The target is a peroxiredoxin from the TACK group.

Target sequence: MKQCEQERVAIIINSTSYDRVDYALTIASTSAALGKEVHVLFTYGAIHRLLKGKADEIGEETNPWIRETFTKQLEKGFPKISEKLINLKKFDGKIYACVAAMALHNIIKDELVDEVNNVTGIAAFLEAAEGASMTLYV

Starting minibinder sequence: NDDEEERMMKVMIKIARNVARNILRERGVEPTDENMARVLKDPESRRRVKKELKRAFFLLPINGFDQIDEVLKRLEEELQ

Predicted starting complex, target first:
């Protein structure tokens, strides 16, 4: 049997919280760098992390105790969400913006960062993610 | 411990392989083991692989900056 085929990873991000998105993208980026076929869907509030200029805002939805920690990390030059999105794409990770979430938040495609591969619905995402060896909901 | 260090070395080698693959893809070249070995033999391409590997290690992150030359040496051995 052919065992050399690329493993597929599917991640659905429903959290807007900086720390949750940051670590979800760490998992996605590391998986992609290891040669896995990675698909990441941003849905509901998480769609705001794909808006131009908004990815790296800590935000009120981030737990107050963690905001200061991440603020200090960003001041020290630690990797930020926007850089992780770029890195994920560099390793052929696929970034999907949920069309329903865009409609819910009155967002159009031109407002999204260039790293977004597709604007899609959940059905098309599930088709792309079929057979994933790892599926995460964040 | 030594087992964890070897496990991490294998991870770093996999990442380095995919860095080389991505450079070939960017150039429109089939990412075969032979072509990746050629990338690592070419000094200019090798410097680019090192630069991209350092960036990947920074962003993931992975603490392996002092091991990059060993990582590339071991990748070359795998590509033979």
């Amino acid at each position: 049997m052919k065992q050399c085929e690329q493993e597929r990873v599917a991640i659905i991000i429903n959290s807007t919280s900086y720390d949750r998105v940051d670590y979800a993208l760490t998992i996605a980026s590391t998986s992609a760098a290891l040669g896995k076929e990675v698909h990441v869907l941003f849905t509901y509030g998480a769609i705001h992390r794909l808006l131009k200029g908004k990815a790296d805002e800590i935000g009120e939805e981030t737990n107050p105790w963690i905001r200061e920690t991440f603020t200090k990390q960003l001041e020290k030059g630690f990797p930020k969400i926007s850089e992780k999105l770029i890195n994920l794409k560099k390793f052929d990770g696929k970034i999907y913006a949920c069309v329903a979430a865009m409609a819910l938040h009155n967002i159009i495609k031109d407002e999204l960062v260039d790293e977004v591969n597709n604007v899609t619905g959940i059905a098309a995402f599930l088709e792309a993610a079929e057979g994933a060896s790892m599926t995460l909901y964040v | 411990n030594d087992d964890e260090e070897e496990r991490m070395m294998k991870v770093m080698i996999k990442i380095a392989r995919n860095v080389a693959r991505n450079i070939l893809r960017e150039r429109g070249v089939e990412p075969t083991d032979e072509n990746m070995a050629r990338v690592l033999k070419d000094p200019e391409s090798r410097r680019r692989v090192k630069k991209e590997l350092k960036r990947a290690f920074f962003l993931l992150p992975i603490n392996g900056f002092d091991q990059i030359d060993e990582v590339l040496k071991r990748l070359e051995e795998e590509l033979q």

Every structure and outcome here is a computed prediction, with no binding measurements behind it.

What does V19→L + R25→Y do to the starting design, our first template? Predicted affinity falls. Both changes are in the binder's first helix, where V19 rests against the target's F91 and R25 only grazes its D92. The variant has no reliable bound structure, so we can't tell whether the longer leucine, the tyrosine or both are responsible.

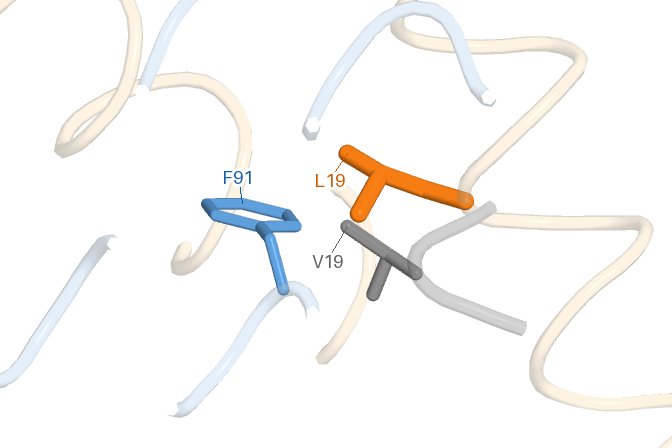
V19→L beside the target's F91, with the old side chain in gray, the new one in orange and target residues in blue. Only one of the repeated predictions is pictured each time, with dashes for its possible hydrogen bonds; the description keeps to bonds found in a majority of the models.

How does L60→F, in the third helix, fare? It lowers predicted affinity. The template's leucine lies against S29 and T30 on a target helix. With phenylalanine the complex can't be modelled confidently, perhaps because a rigid ring fits that surface poorly.

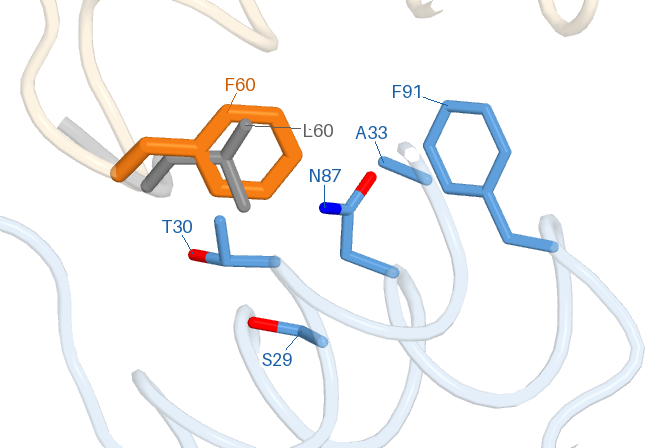
L60→F with the target's S29, T30, A33, N87 and F91.

What about I15→V, in the first helix? Predicted affinity drops, and the binder's placement becomes uncertain. I15 touches the target's A33, whose side chain is just a methyl group. Valine is a carbon shorter than isoleucine and may not fill the space as well.

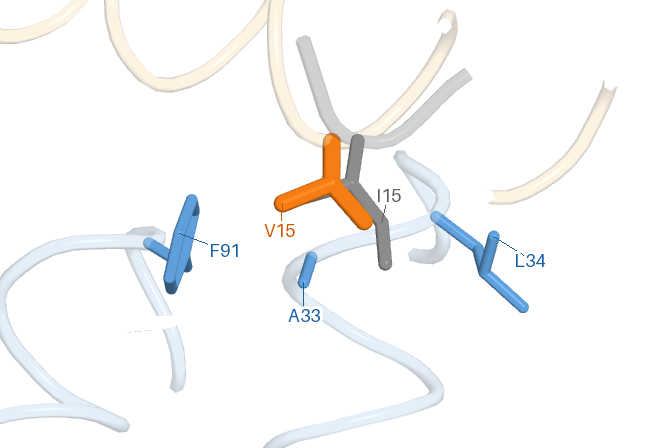
I15→V near the target's A33, L34 and F91.

What happens with V19→A? Predicted affinity falls, with no dependable model of the complex. Alanine removes the branches that valine sets against the target's F91. Since the earlier leucine variant also lost ground, albeit with a second change, valine's particular size may suit this spot.

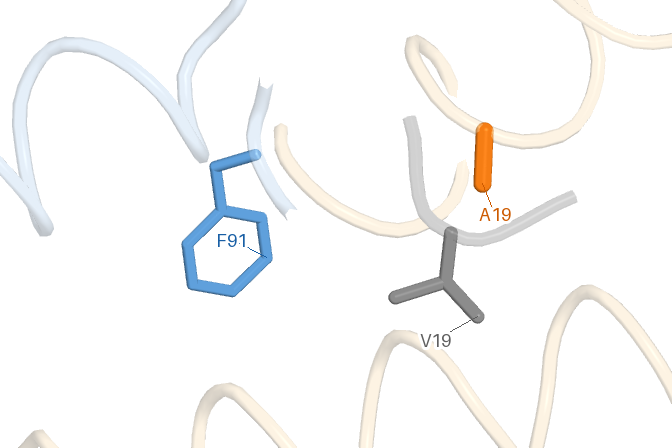
V19→A beside the target's F91.

Does A20→V + L60→S make a difference? Predicted affinity holds about level, and the template stays. Binder position 20 has no lasting contact with the target either way. Serine at 60 gives up leucine's contact with the target's S29 but stays against T30 and hydrogen-bonds to it, including through the backbone. Elsewhere, the salt bridge between binder E52 and target K90 disappears. The gains and losses may simply cancel.

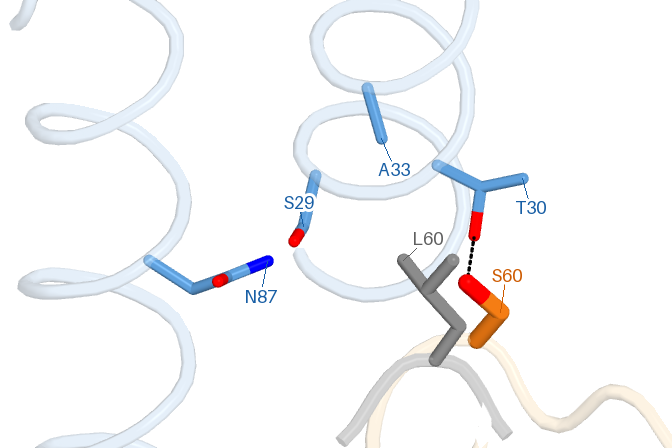
L60→S with the target's S29, T30, A33 and N87.

And F58→Y + L60→S? This round brings a fall in predicted affinity and no trustworthy bound structure. The template's F58, in the third helix, leans on P79 in a target loop, and tyrosine adds a hydroxyl to that ring. The hydroxyl is a suspect because S60 was just tolerated, but the serine then came with V20, so the cause stays open.

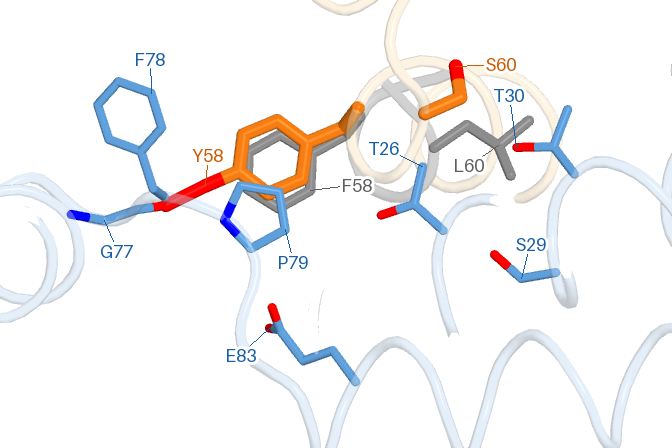
F58→Y + L60→S with the target's T26, S29, T30, G77, F78, P79 and E83.

Where does A56→G take the design? Predicted affinity goes down, and no clear docking position emerges. The binder's A56 puts its methyl group against the target's F91. Glycine removes that group and also tends to loosen helices, so either effect could be at work.

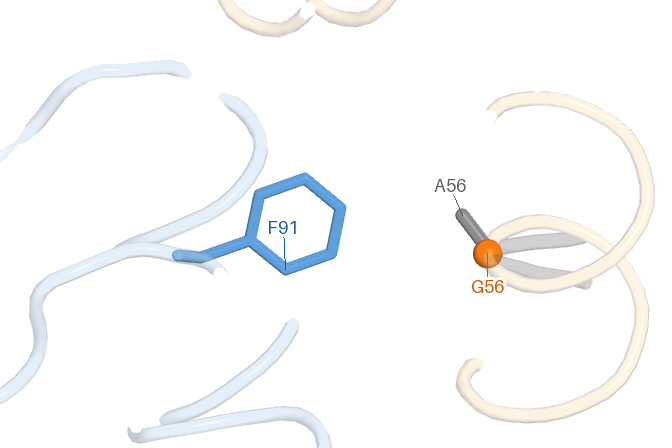
A56→G beside the target's F91.

What does F58→R do? Predicted affinity rises, and this becomes the template. Where phenylalanine lay against the target's P79, arginine hydrogen-bonds to the backbone of G77 and forms a salt bridge with E83. The binder's R55 also settles against the target's K90. A long, positive side chain seems well matched to a loop backbone beside an acidic residue, offering a charge that phenylalanine and tyrosine lack.

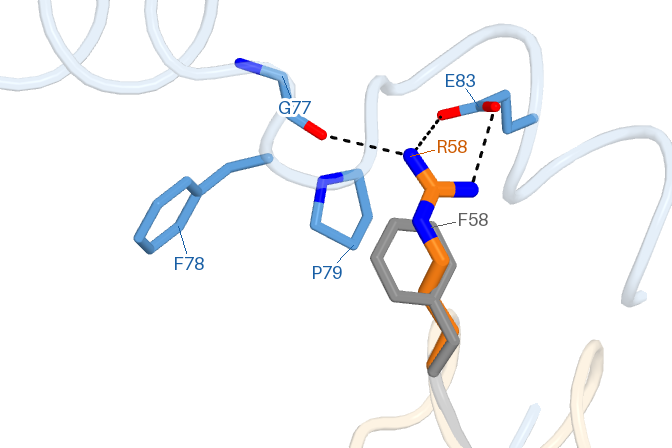
F58→R with the target's G77, F78, P79 and E83.

How does N22→Y, in the first helix, turn out? It raises predicted affinity and is carried forward. Asparagine made a hydrogen bond to the backbone of the target's K90, whereas tyrosine lies against that residue, and the binder's R55 no longer does. Lysine has a long hydrocarbon stem, and covering it with a ring may be worth more than the lost bond.

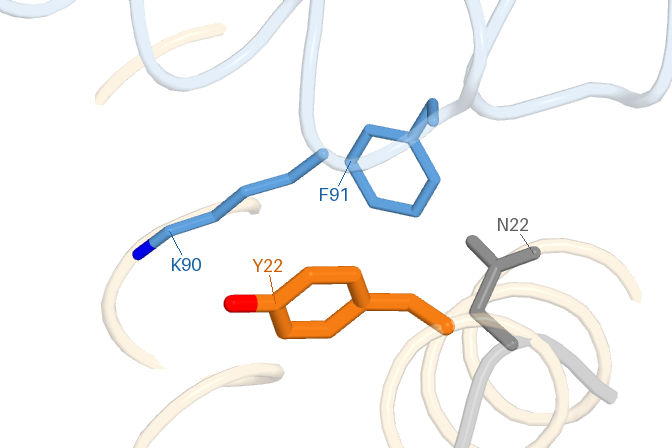
N22→Y near the target's K90 and F91.

What comes of E52→Q + L60→E? Predicted affinity falls sharply, leaving no credible bound structure. In the third helix, glutamine removes the charge that E52 pairs with the target's K90. Glutamate puts a charge where L60 now touches the target's S29, T30 and A33, none of which can balance it. Either change could be costly.

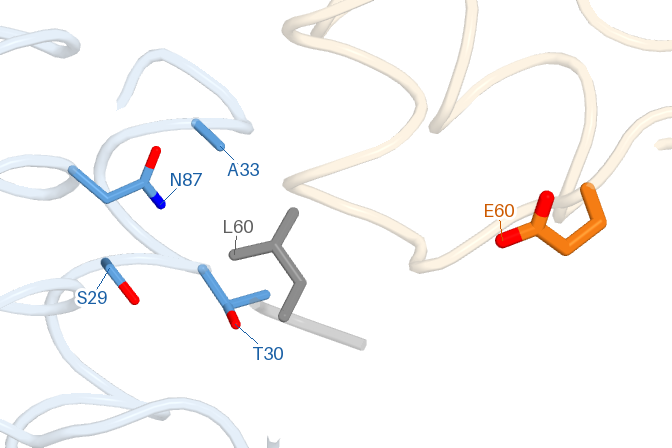
L60→E, laid onto the template's pose, with the target's S29, T30, A33 and N87.

Does K14→R, in the first helix, matter? Predicted affinity is essentially unchanged, so the template keeps its lysine. Both side chains rest on the target's L34. Arginine adds a hydrogen bond to that residue's backbone, to no evident benefit.

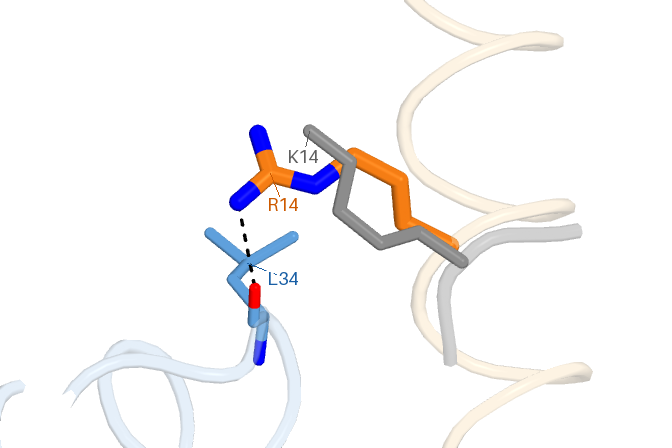
K14→R beside the target's L34.

What about K14→F? Here predicted affinity drops steeply, and the binder can't be placed with confidence. A ring might seem a natural partner for the target's L34. Yet lysine and arginine both do better, which suggests that this position prefers a flexible stem with a positive tip that can reach water.

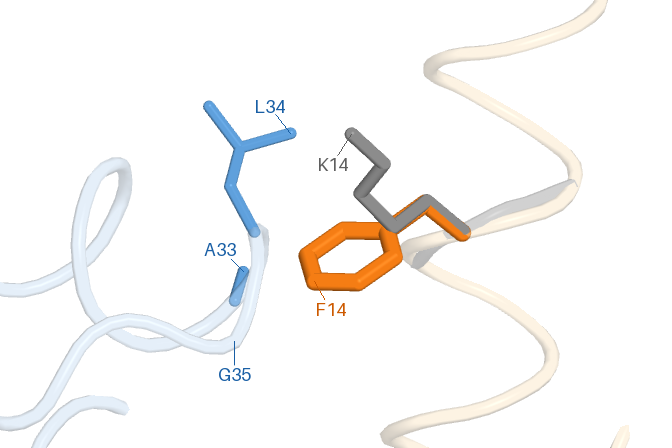
K14→F, laid onto the template's pose, with the target's A33, L34 and G35.

How does R25→K fare? Predicted affinity stays about where it was, and the change is not kept. In this template, R25 hydrogen-bonds to the backbone of the target's K90 and touches D92. Lysine loses the hydrogen bond but forms a salt bridge with D92, apparently an even trade.

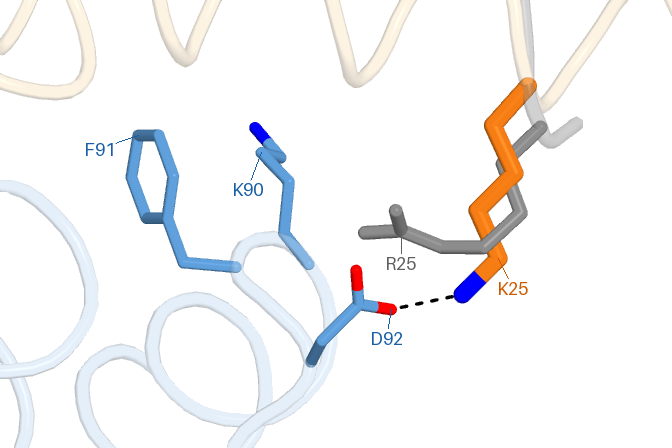
R25→K with the target's K90, F91 and D92.

What does R55→F + L59→V do in the third helix? Predicted affinity rises, and both changes join the template. R55 held a positive charge close to the target's positive K90. Phenylalanine removes that likely repulsion and lies across the target's I86, N87 and K90. The shorter valine keeps leucine's contacts with the target's E83 and N87 while swapping P79 for K84, and the binder's Y22 now reaches the target's F91. The ring is an appealing explanation, but neither change is tested alone.

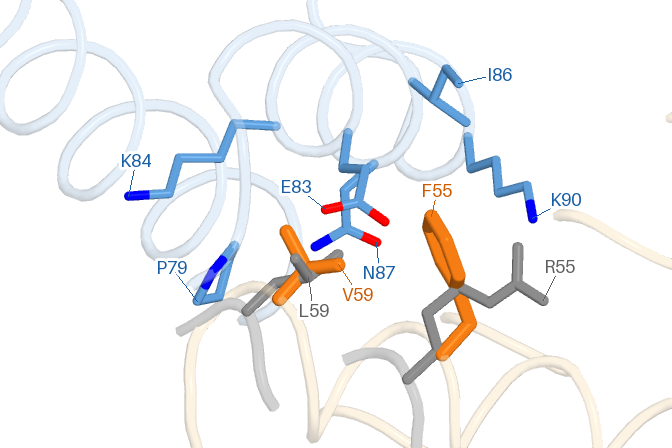
R55→F + L59→V with the target's P79, E83, K84, I86, N87 and K90.

And I15→F? Predicted affinity falls. The ring keeps isoleucine's contact with the target's A33 and adds L34, while the binder's F55 picks up the target's E83. However, binder Y22 comes away from target F91, and binder L60 from target A33. The extra bulk may shift the binder. With valine also worse, isoleucine looks like the best fit of the three.

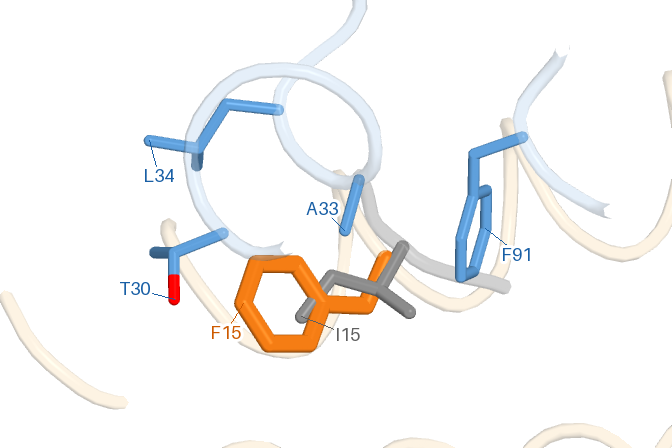
I15→F with the target's T30, A33, L34 and F91.

What follows from E52→F + F55→N? The pair lowers predicted affinity. F52 lies against the target's K90 and F91, but the salt bridge to K90 is gone. N55 makes no sustained contact where phenylalanine covered the target's I86, N87 and K90, and the binder's Y22 loses the target's F91. A ring at 52 seems not to make up for these losses, though their separate costs are unknown.

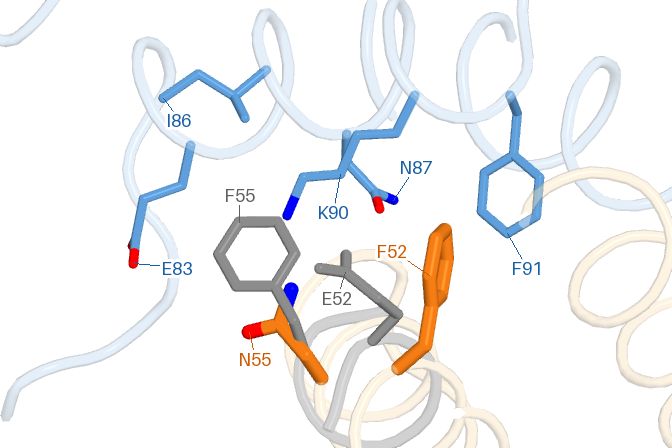
E52→F + F55→N with the target's E83, I86, N87, K90 and F91.

How does V19→T + L60→M turn out? Predicted affinity plunges, and the bound arrangement is uncertain. Threonine is shaped like valine but brings a hydroxyl toward the target's hydrophobic F91. Methionine replaces the branched leucine against the target's S29, T30 and A33 with a more flexible chain. Both look conservative, and this round can't divide the loss between them.

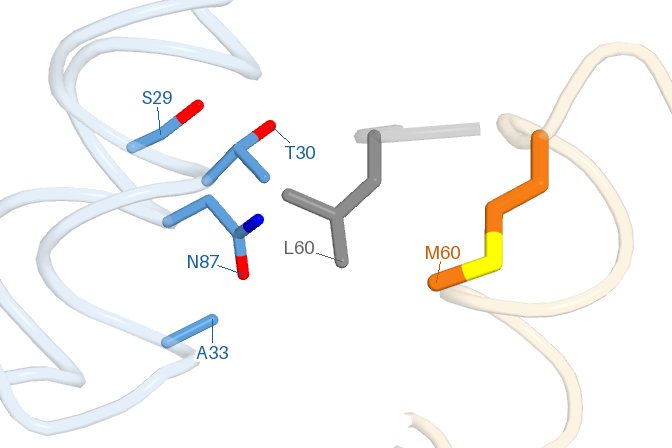
L60→M, laid onto the template's pose, with the target's S29, T30, A33 and N87.

What does R25→K + P61→H bring? Predicted affinity rises, giving a new template. K25 again trades the hydrogen bond to the target's K90 backbone for a salt bridge with D92. In the loop after the third helix, proline had no stable contact, but histidine lies against the target's F78 and P79 and hydrogen-bonds to K84. Meanwhile, binder F55 gains target E83 and binder L60 loses target A33. Since R25→K alone was neutral on an earlier template, the histidine is the likelier source of the gain.

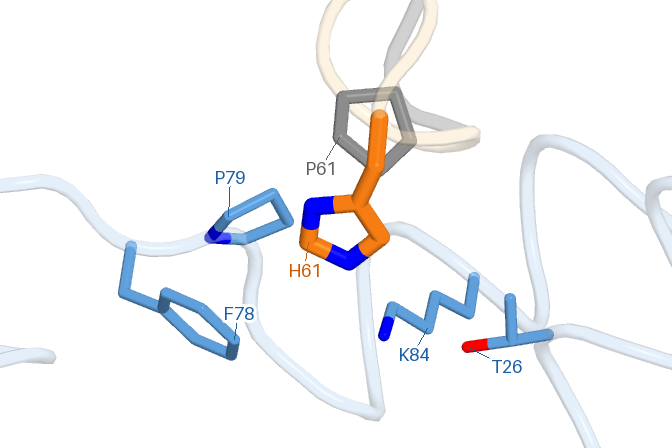
P61→H with the target's T26, F78, P79 and K84.

Does K41→R + E76→M have an effect? Predicted affinity hardly moves, and the template stands. These positions, in the binder's second and fourth helices, make no persistent contact with the target before or after, which fits the result.

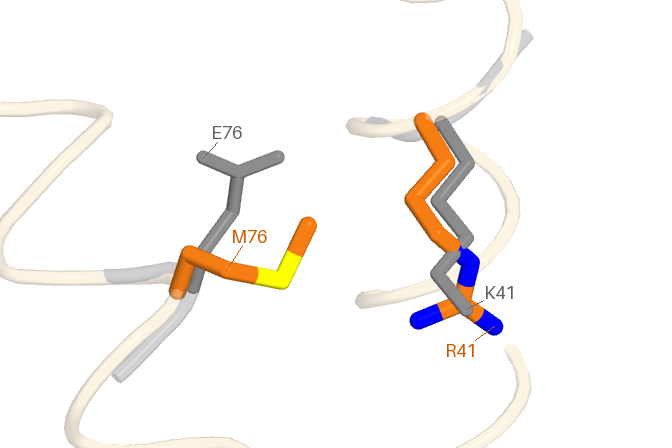
K41→R + E76→M, with no target residue close enough to be drawn.

The best design overall carries N22→Y + R25→K + R55→F + R58 in place of the original phenylalanine + L59→V + P61→H. Its predicted affinity is far above that of the start, and its interface is modelled with confidence.

Final sequence: NDDEEERMMKVMIKIARNVARYILKERGVEPTDENMARVLKDPESRRRVKKELKFAFRVLHINGFDQIDEVLKRLEEELQ

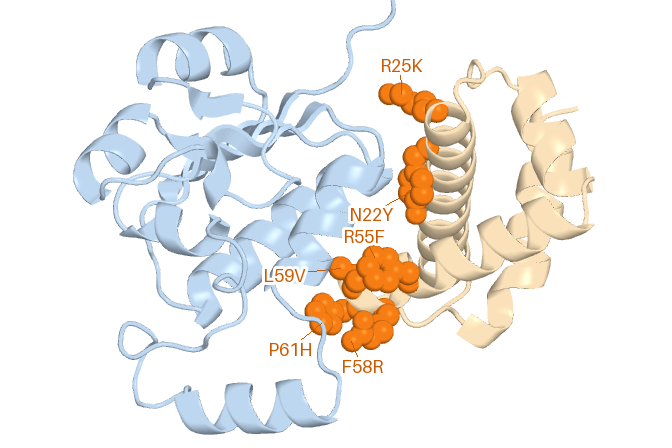
The whole final complex, with the target in pale blue, the binder in pale orange and side chains that differ from the start as orange spheres.

So what does this target want from a binder? The predictions favor closely fitted hydrophobic side chains from the first and third helices: I15 against the target's A33, V19 and A56 against its F91, and L60 against its S29 and T30. The binder's V11 and K14 rest on the target's L34, and its N18 hydrogen-bonds to the backbone of A33, though V11 and N18 were never varied. Position 14 takes either lysine or arginine.

Around these, the predictions favor rings and complementary charges. The binder's Y22 covers the target's K90 and F91, its F55 and V59 lie along the target helix bearing E83 and N87, and its H61 meets the target's F78, P79 and K84. Binder R58 pairs with target E83 and the G77 backbone, binder E52 with target K90, and binder K25 with target D92, although arginine serves about as well at 25.

The predictions argue against shrinking binder positions 15, 19 or 56, and against phenylalanine at 14, 15 or 60. On the weaker evidence of paired changes, they also discourage removing the acid at 52 or the ring at 55, placing a hydroxyl at 19, and putting a charge at 60.